Q: The target is a ComEA family DNA-binding protein from Aliamphritea, possibly just one domain of it, and the binder is a nanobody.

Target: MYIWKYLQTVLISFFLIASAFTSAGNHQLDINTASAVQFAEHLNGVGAKKATAIVAYREQLGGFTDLEQLKDVKGIGEGIFAKNRDRIMLSLPAAPASGPEMKPEAESEPAS

Starting design: QVKLEESGGGLVQAGRSLRLSCAASEHWDDIYQMGWFRQAPGKERESVAVIYMEDGSTSYADSVKGRFTISRDNAKKTLYLQMNSLKPEDTAVYYCAALDKDSRTRPSWGQGTQVTVSS

Predicted starting complex, target first:
Amino acid sequence: MYIWKYLQTVLISFFLIASAFTSAGNHQLDINTASAVQFAEHLNGVGAKKATAIVAYREQLGGFTDLEQLKDVKGIGEGIFAKNRDRIMLSLPAAPASGPEMKPEAESEPAS
Amino acid sequence: QVKLEESGGGLVQAGRSLRLSCAASEHWDDIYQMGWFRQAPGKERESVAVIYMEDGSTSYADSVKGRFTISRDNAKKTLYLQMNSLKPEDTAVYYCAALDKDSRTRPSWGQGTQVTVSS
């Protein structure tokens, strides 16, 4: 009985981890909601430094409106963009705050 | 791609209302997200309101919350922006945008409609 419970727990954990690594099909990374950690983990040729630069440029723009804008990020040119073109997508930029900056926690993943 | 046509802009006194419409002639069922953006003279284009087409969830700029309402009519294939209690700072060209659910690489944009709010 106890071995069966542990076996189920291990299998579920392994399956979830494996699913996260193998979710390549329509599970493209949204460049307007992704964190720097997500950029570094999911994009080929993008480490922590480049990932931070993507987030900084996104903030400067008020959100991306074209995937090609990634090529304007320091350290991301045509080569890195092309490697990742099928791994990325966008959503329409979240509406910006017009007064005090009160939305850092809602920037990527707001619940309605 | 989705073809978008805005209408309903014009000159209006502060405190009054306008309703903008954005008709999509084709591919309505392929849209993931729609939204209204605006660009005032000398400023960058900014997001005003967005709606997810599948569940109807919305997001608004803080400057328009409580005054503007984004909505859609699936039968008429039309997006709306109801703008109440208009202020001079709402003066801008308003653009409709639609993002296709299969590509999600670049929105389709309308030509824009001018909204001018006089004090």
């Amino acid at each position: 009985m106890y071995i069966w419970k542990y076996l189920q727990t291990v299998l579920i954990s392994f399956f979830l981890i494996a699913s996260a690594f193998t979710s390549a099909g329509n599970h493209q990374l949204d460049i307007n909601t992704a964190s720097a950690v997500q950029f570094a983990e999911h994009l080929n040729g993008v480490g922590a430094k480049k990932a931070t630069a993507i987030v900084a440029y996104r903030e400067q723009l008020g959100g991306f409106t074209d995937l090609e804008q990634l090529k304007d990020v320091k350290g991301i040119g045509e080569g890195i963009f092309a490697k990742n073109r099928d791994r990325i997508m966008l959503s329409l930029p979240a509406a910006p705050a017009s007064g005090p900056e009160m939305k850092p926690e809602a920037e990527s993943e707001p619940a309605s | 791609q989705v073809k978008l046509e805005e209408s309903g802009g014009g000159l209006v006194q502060a405190g009054r209302s306008l309703r903008l419409s954005c008709a999509a002639s084709e591919h309505w069922d392929d849209i993931y997200q729609m939204g209204w953006f605006r660009q005032a003279p000398g400023k960058e284009r900014e997001s005003v309101a967005v709606i997810y087409m599948e569940d109807g969830s919305t997001s608004y700029a803080d400057s328009v919350k409580g005054r503007f309402t984004i909505s859609r009519d699936n039968a008429k294939k039309t997006l709306y922006l109801q703008m109440n209690s208009l202020k001079p700072e709402d003066t801008a060209v308003y653009y409709c945008a639609a993002l296709d659910k299969d590509s999600r690489t670049r929105p389709s944009w309308g030509q824009g409609t001018q909204v001018t709010v006089s004090s």

How does this design sit on the target?

A: Every structure and binding outcome here comes from computation, not from experiment. Numbering is sequential along each chain, with no antibody scheme.

The nanobody lies along a target loop running from M89 to A95. Binder Q33, F37, V50, L99 and P107 surround target L92, while binder Q33 and S47 hydrogen-bond to the loop's backbone. In CDR3, R104 forms a salt bridge with target D30 and pairs backbones with target L90. Beside it, T105 makes a backbone hydrogen bond with target L67, in a helix, and R106 forms a salt bridge with target D66. This design is our first reference, the running best against which each variant is judged.

Q: Does the mutation R106I make the binder stick better?

A: No, it makes predicted binding far worse. R106 rests against target D66 and pairs with its negative charge. Isoleucine cannot form that salt bridge, which may be why the variant finds no reliable pose.

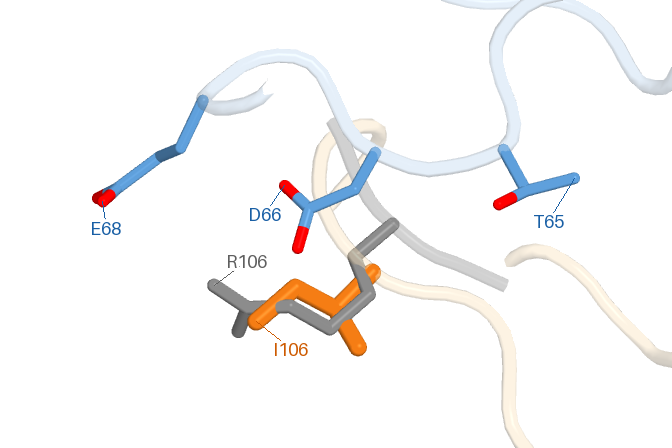
R106I near target T65, D66 and E68, with the old side chain gray, the new one orange and target residues blue. Dashes in these pictures mark polar contacts in a single prediction; the description keeps to bonds found in a majority of the models.

Q: If Q33R/R104H were the only difference from the reference, would binding remain the same?

A: No, it is predicted to fall sharply. Q33 hydrogen-bonds to the backbone of target L92, and R104 reaches target D30. Arginine may crowd the first site, and the shorter, mostly neutral histidine may fail at the second. With no dependable pose, neither can be singled out.

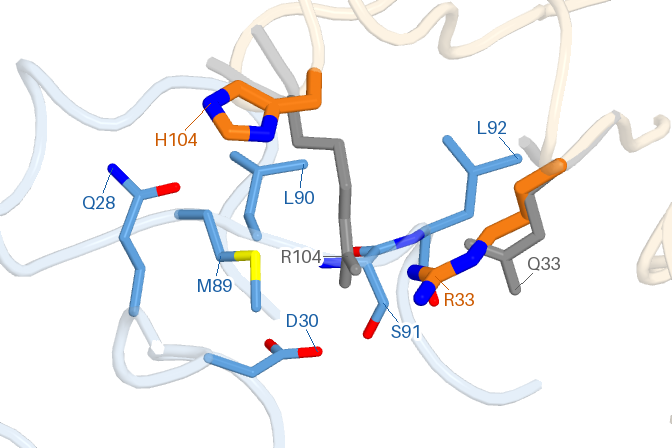
Q33R/R104H laid onto the reference pose, near target D30, M89, L90 and L92.

Q: Say whether L99M/P107L raises binding.

A: It doesn't; it greatly lowers predicted binding. Binder L99 lies against target L90, S91 and L92, and binder P107 also meets that last leucine. Both replacements are hydrophobic, yet no convincing complex emerges, which suggests that shape matters here too.

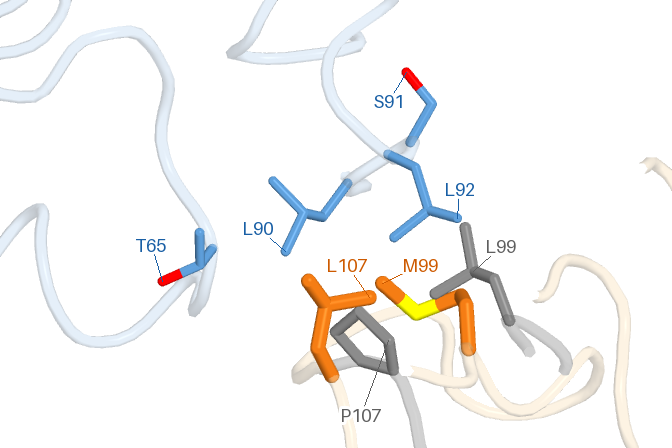
L99M/P107L beside target T65, L90, S91 and L92.

Q: Would dropping L99T/R106Y from the panel mean missing a better binder?

A: No, modelled binding declines steeply, and the placement becomes uncertain. Threonine offers less nonpolar surface to target L90 and L92, and tyrosine has no positive charge for target D66. Either loss could contribute.

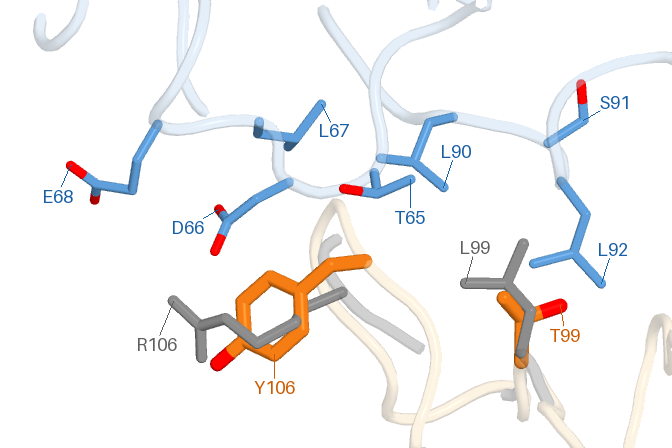
L99T/R106Y overlaid on the reference pose, near target D66, L90 and L92.

Q: Does Q33Y/Y52S give a tighter grip on the target?

A: No, the predicted grip is far weaker, with no trustworthy pose. Binder Q33 contacts target S91 and L92, whereas binder Y52 only grazes S91. Losing glutamine's hydrogen bond is a plausible cause, though the two mutations aren't separated.

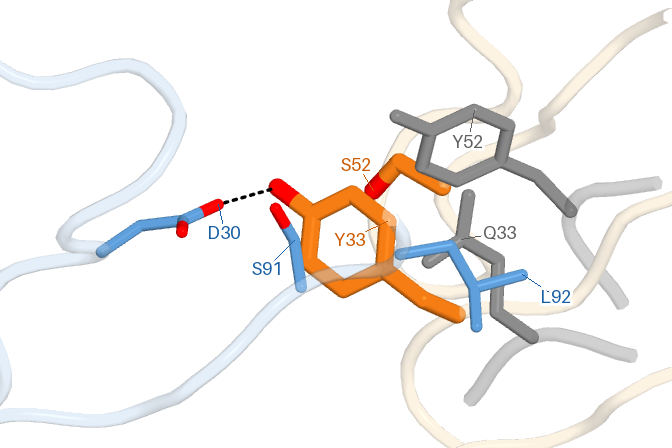
Q33Y/Y52S with target D30, S91 and L92.

Q: With G35V/V50I as the only difference, would binding stay the same?

A: No, it is expected to decrease greatly. Binder V50 sits against target L92, and binder G35 just brushes it. Enlarging both may leave too little room for that leucine, but the variant's pose is too uncertain to show this.

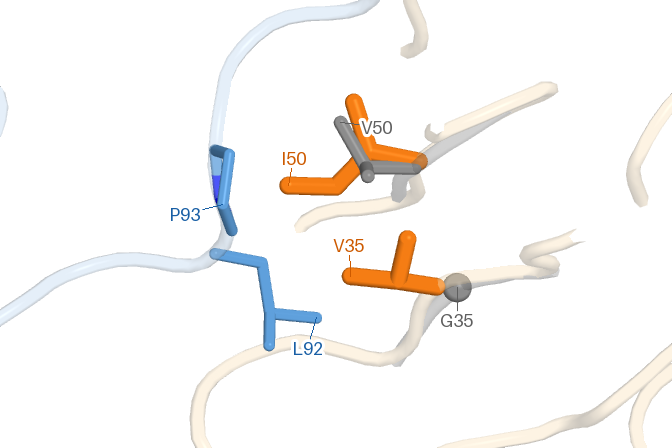
G35V/V50I placed on the reference pose, beside target L92 and P93.

Q: Does A97V/L99I raise binding?

A: It doesn't; computed binding drops a long way. Binder A97 skims target L92, and binder L99 lies along the same loop. Both new side chains branch close to the backbone and might fit awkwardly, although there is no reliable pose to inspect.

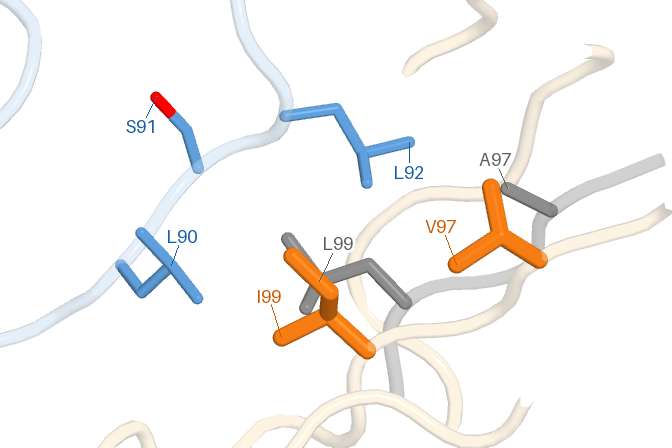
A97V/L99I next to target L90, S91 and L92.

Q: If I leave out Q33S, do I miss a better binder?

A: No, predicted binding is far poorer, and the binder has no settled position. Serine is polar too, but probably too short to reproduce glutamine's packing and its hydrogen bond to the backbone of target L92. This single mutation shows that position 33 matters in its own right.

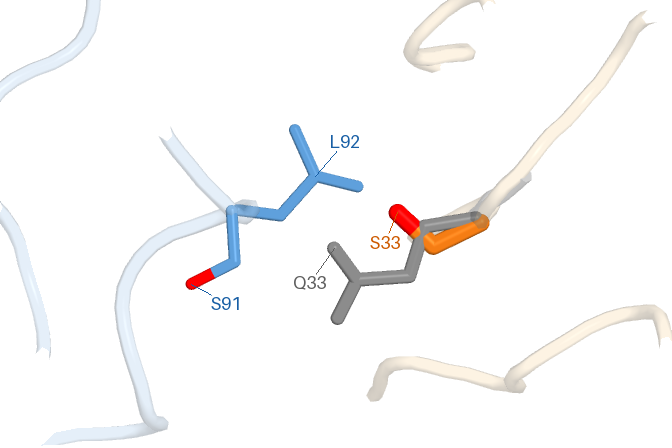
Q33S laid onto the reference pose, near target S91 and L92.

Q: Does P107I make the binder stick better?

A: Yes, it improves predicted binding greatly. P107 contacts only target L92. I107 keeps that contact, adds packing against target T65 and L90, and makes a backbone-to-backbone hydrogen bond with T65. Proline restricts the chain and lacks an amide hydrogen, so replacing it plausibly allows that pairing. The side chain may matter too, since the variant with P107L fares badly, though it also carries L99M. P107I becomes the reference.

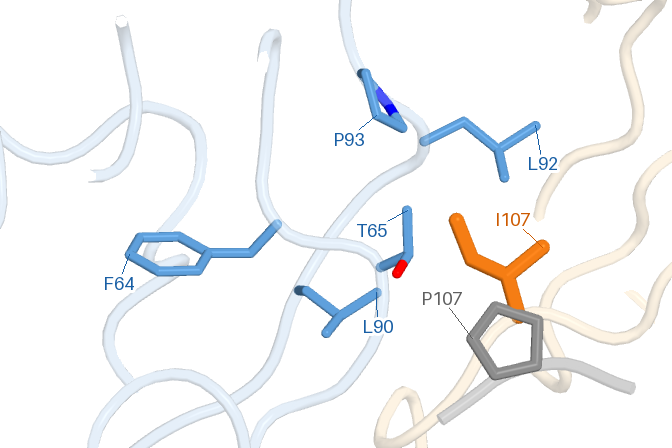
P107I among target F64, T65, L90, L92 and P93.

Q: If W28F/L99I were added to this reference, would binding remain the same?

A: No, it would decrease, according to the prediction. Neither aromatic residue at binder position 28 has a lasting target contact, and I99 meets target L90, S91 and L92 just as leucine does. The contacts don't explain the loss.

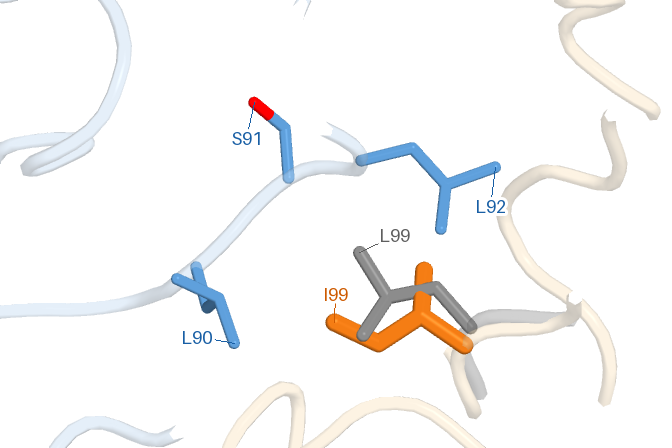
L99I, from W28F/L99I, with target L90, S91 and L92.

Q: Say whether G35F/S59N raises binding.

A: It doesn't; modelled binding is much lower, without a credible pose. Binder G35 lightly touches target L92, and binder S59 is similarly marginal at target E101. A phenyl ring at 35 could take the space that L92 needs, though S59N may contribute.

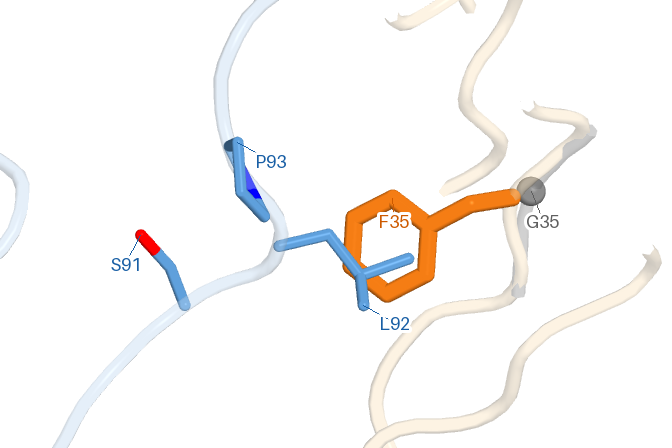
G35F overlaid on the reference pose, near target S91, L92 and P93.

Q: Would skipping L99I on its own mean missing a better binder?

A: No, predicted binding declines. Isoleucine still reaches target L90, S91 and L92, so any difference in fit is subtler than a lost contact. This mutation alone could account for the decline with W28F/L99I.

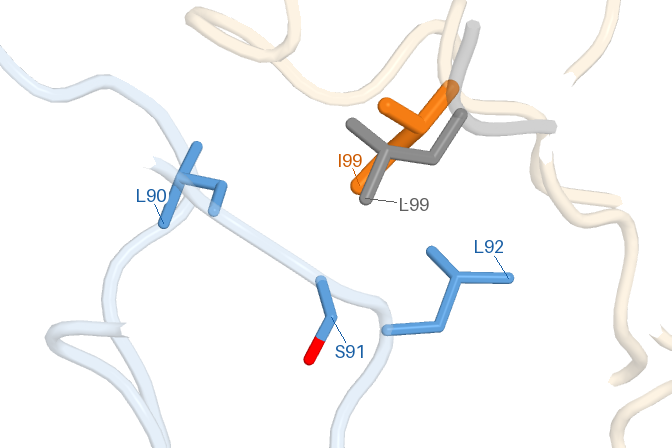
L99I against target L90, S91 and L92.

Q: Does Y32F/I107V help the binder hold on?

A: Yes, it improves computed binding, and this variant becomes the reference. V107 keeps the backbone bond with target T65 and the packing against T65 and L92, but no longer reaches L90. Binder position 32 has no stable contact either way.

Elsewhere, binder R106 regains its salt bridge with target D66, absent in the previous reference, while binder F37 loses target L92 and binder S47 loses target A95. The smaller valine may let CDR3 settle more favorably, but neither mutation can take sole credit.

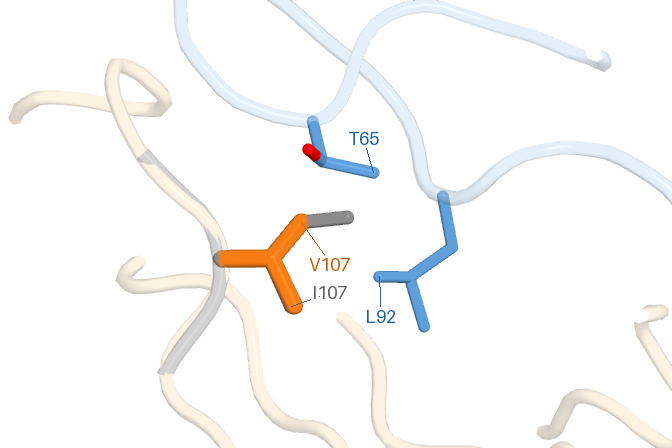
I107V near target T65 and L92, with the old binder laid onto the new pose.

Q: Would binding be unchanged if R104Y/R106Q were the only difference?

A: No, a large decrease is predicted, and no clear pose remains. The two arginines pair with target D30 and D66. Tyrosine and glutamine can form hydrogen bonds but are neutral, so the likely cost is the loss of both salt bridges.

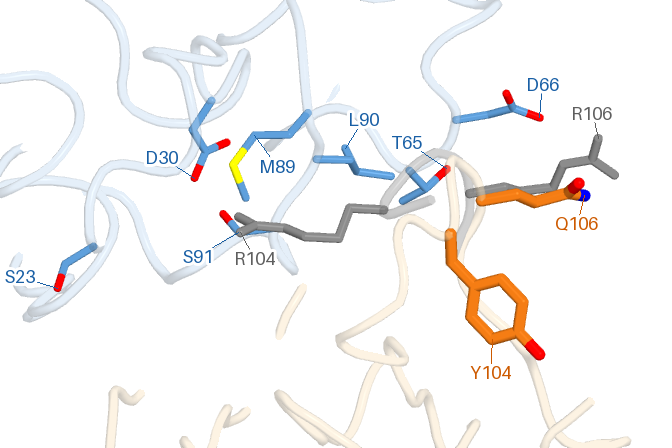
R104Y/R106Q with target D30, D66, M89 and L90.

Q: Does F32Y/A97P raise binding?

A: It doesn't; it lowers predicted binding a great deal. The restored Y32 has no persistent contact. Binder P97 presses on target L92, which alanine only skims, but binder R104 loses its salt bridge with target D30 and binder W109 loses its packing against target T65. Proline may distort the base of CDR3, though the reversion at 32 could also count.

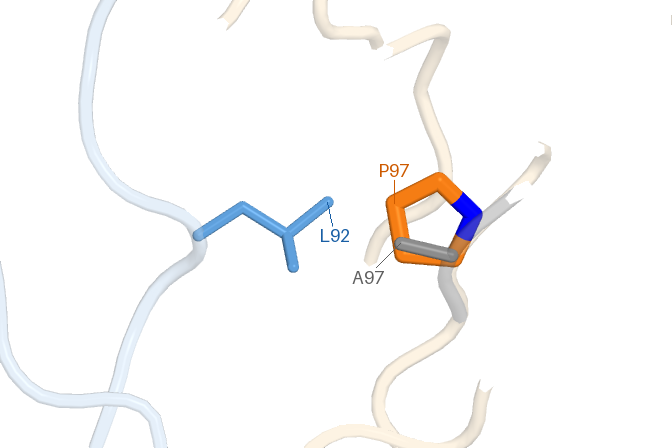
A97P beside target L92.

Q: Would dropping Y52K/R106K mean missing a better binder?

A: Yes, keep it; it is predicted to bind better and becomes the reference. K106 preserves the packing and salt bridge with target D66, consistent with a need for positive charge there. Neither tyrosine nor lysine at 52 holds a steady contact. Binder S47 regains target A95, and binder D62 gains a hydrogen bond to the backbone of target S98. Those additions may help, but which mutation brings them about is unclear.

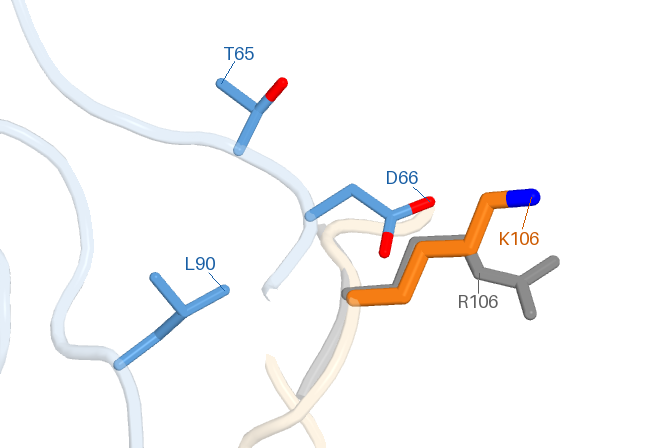
R106K near target T65, D66 and L90.

Q: Does L99I/D102Y make the binder stick better?

A: No, predicted binding stays roughly level, so the reference stands. I99 keeps target L90 and L92 but loses S91, and binder position 102 has no consistent contact before or after. Since L99I alone hurts in an earlier reference, D102Y or the changed background may offset it.

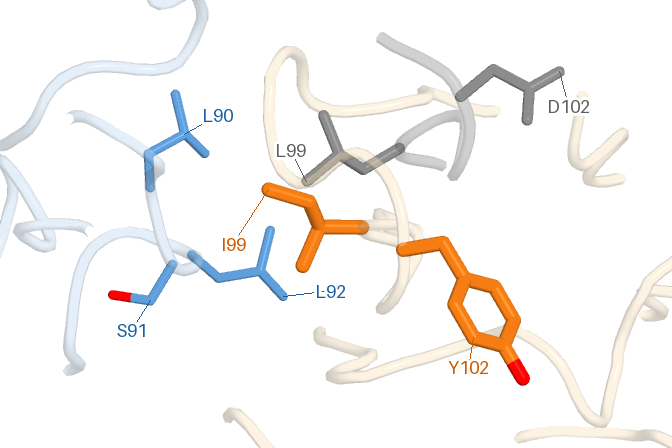
L99I/D102Y with target L90, S91 and L92.

Q: If V50W/L99Y were the only change, would binding remain the same?

A: No, it is expected to fall steeply. Binder V50 and L99 both contact target L92. Two large aromatic side chains probably overfill the space around it, and the variant cannot be placed reliably.

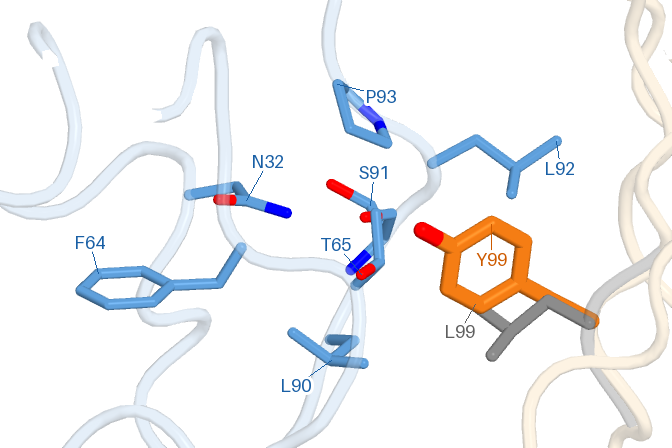
L99Y laid onto the reference pose, near target T65, L90, S91 and L92.

Q: Say whether T58A raises binding.

A: It doesn't; computed binding is about flat. Binder position 58 makes no sustained target contact with either side chain. The pose shifts without a clear benefit, and the mutation isn't carried forward.

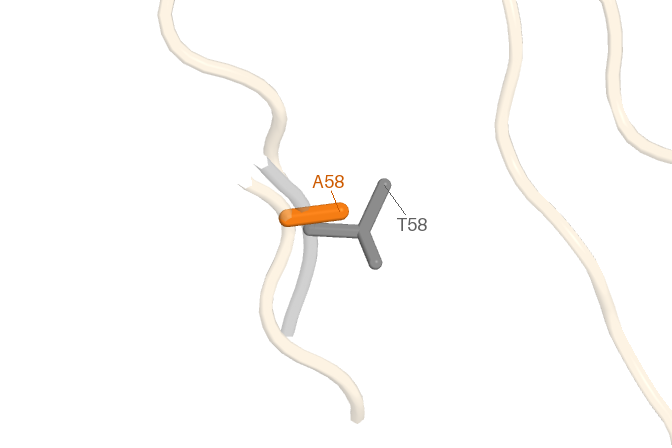
T58A, with no target residue close enough to be drawn.

Q: Which design comes out best overall?

A: The one carrying Y32F/Y52K/R106K/P107V relative to the start. It is predicted to bind far better than the starting design, and its interface is modelled with confidence.

Final design: QVKLEESGGGLVQAGRSLRLSCAASEHWDDIFQMGWFRQAPGKERESVAVIKMEDGSTSYADSVKGRFTISRDNAKKTLYLQMNSLKPEDTAVYYCAALDKDSRTKVSWGQGTQVTVSS

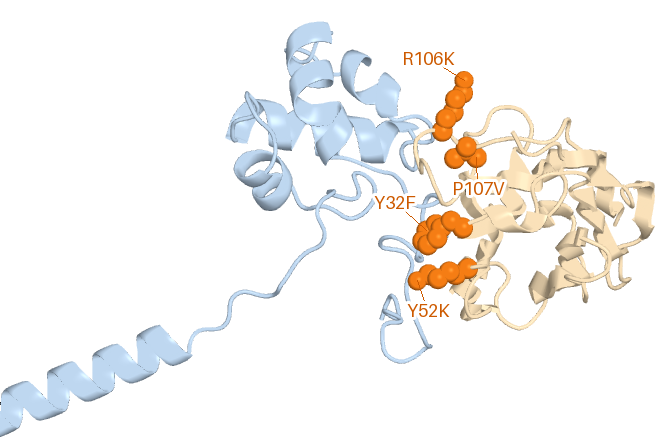
The whole final complex, with the target pale blue, the binder pale orange and side chains that differ from the start as orange spheres.

Q: What does this target want from a binder?

A: The predictions favor a close fit around target L92: glutamine at binder position 33 to reach its backbone, valine at 50 and leucine at 99 to pack against it, and small residues at 35 and 97. At 107, they favor isoleucine or valine, combining nonpolar packing with a backbone bond to target T65.

They also favor positive charges in CDR3, with arginine at 104 for target D30 and lysine or arginine at 106 for target D66. Between them, T105 pairs backbones with target L67. The framework extends the interface, with F37 and S47 at target P93, D62 at target S98 and W109 at target T65. Binder F32 and K52 arrive alongside other mutations and lack steady contacts, so their own value is unresolved.

The predictions argue against neutralizing 104 or 106, replacing Q33, putting proline at 97 or 107, and adding bulk around target L92, although several of those warnings rest on paired mutations.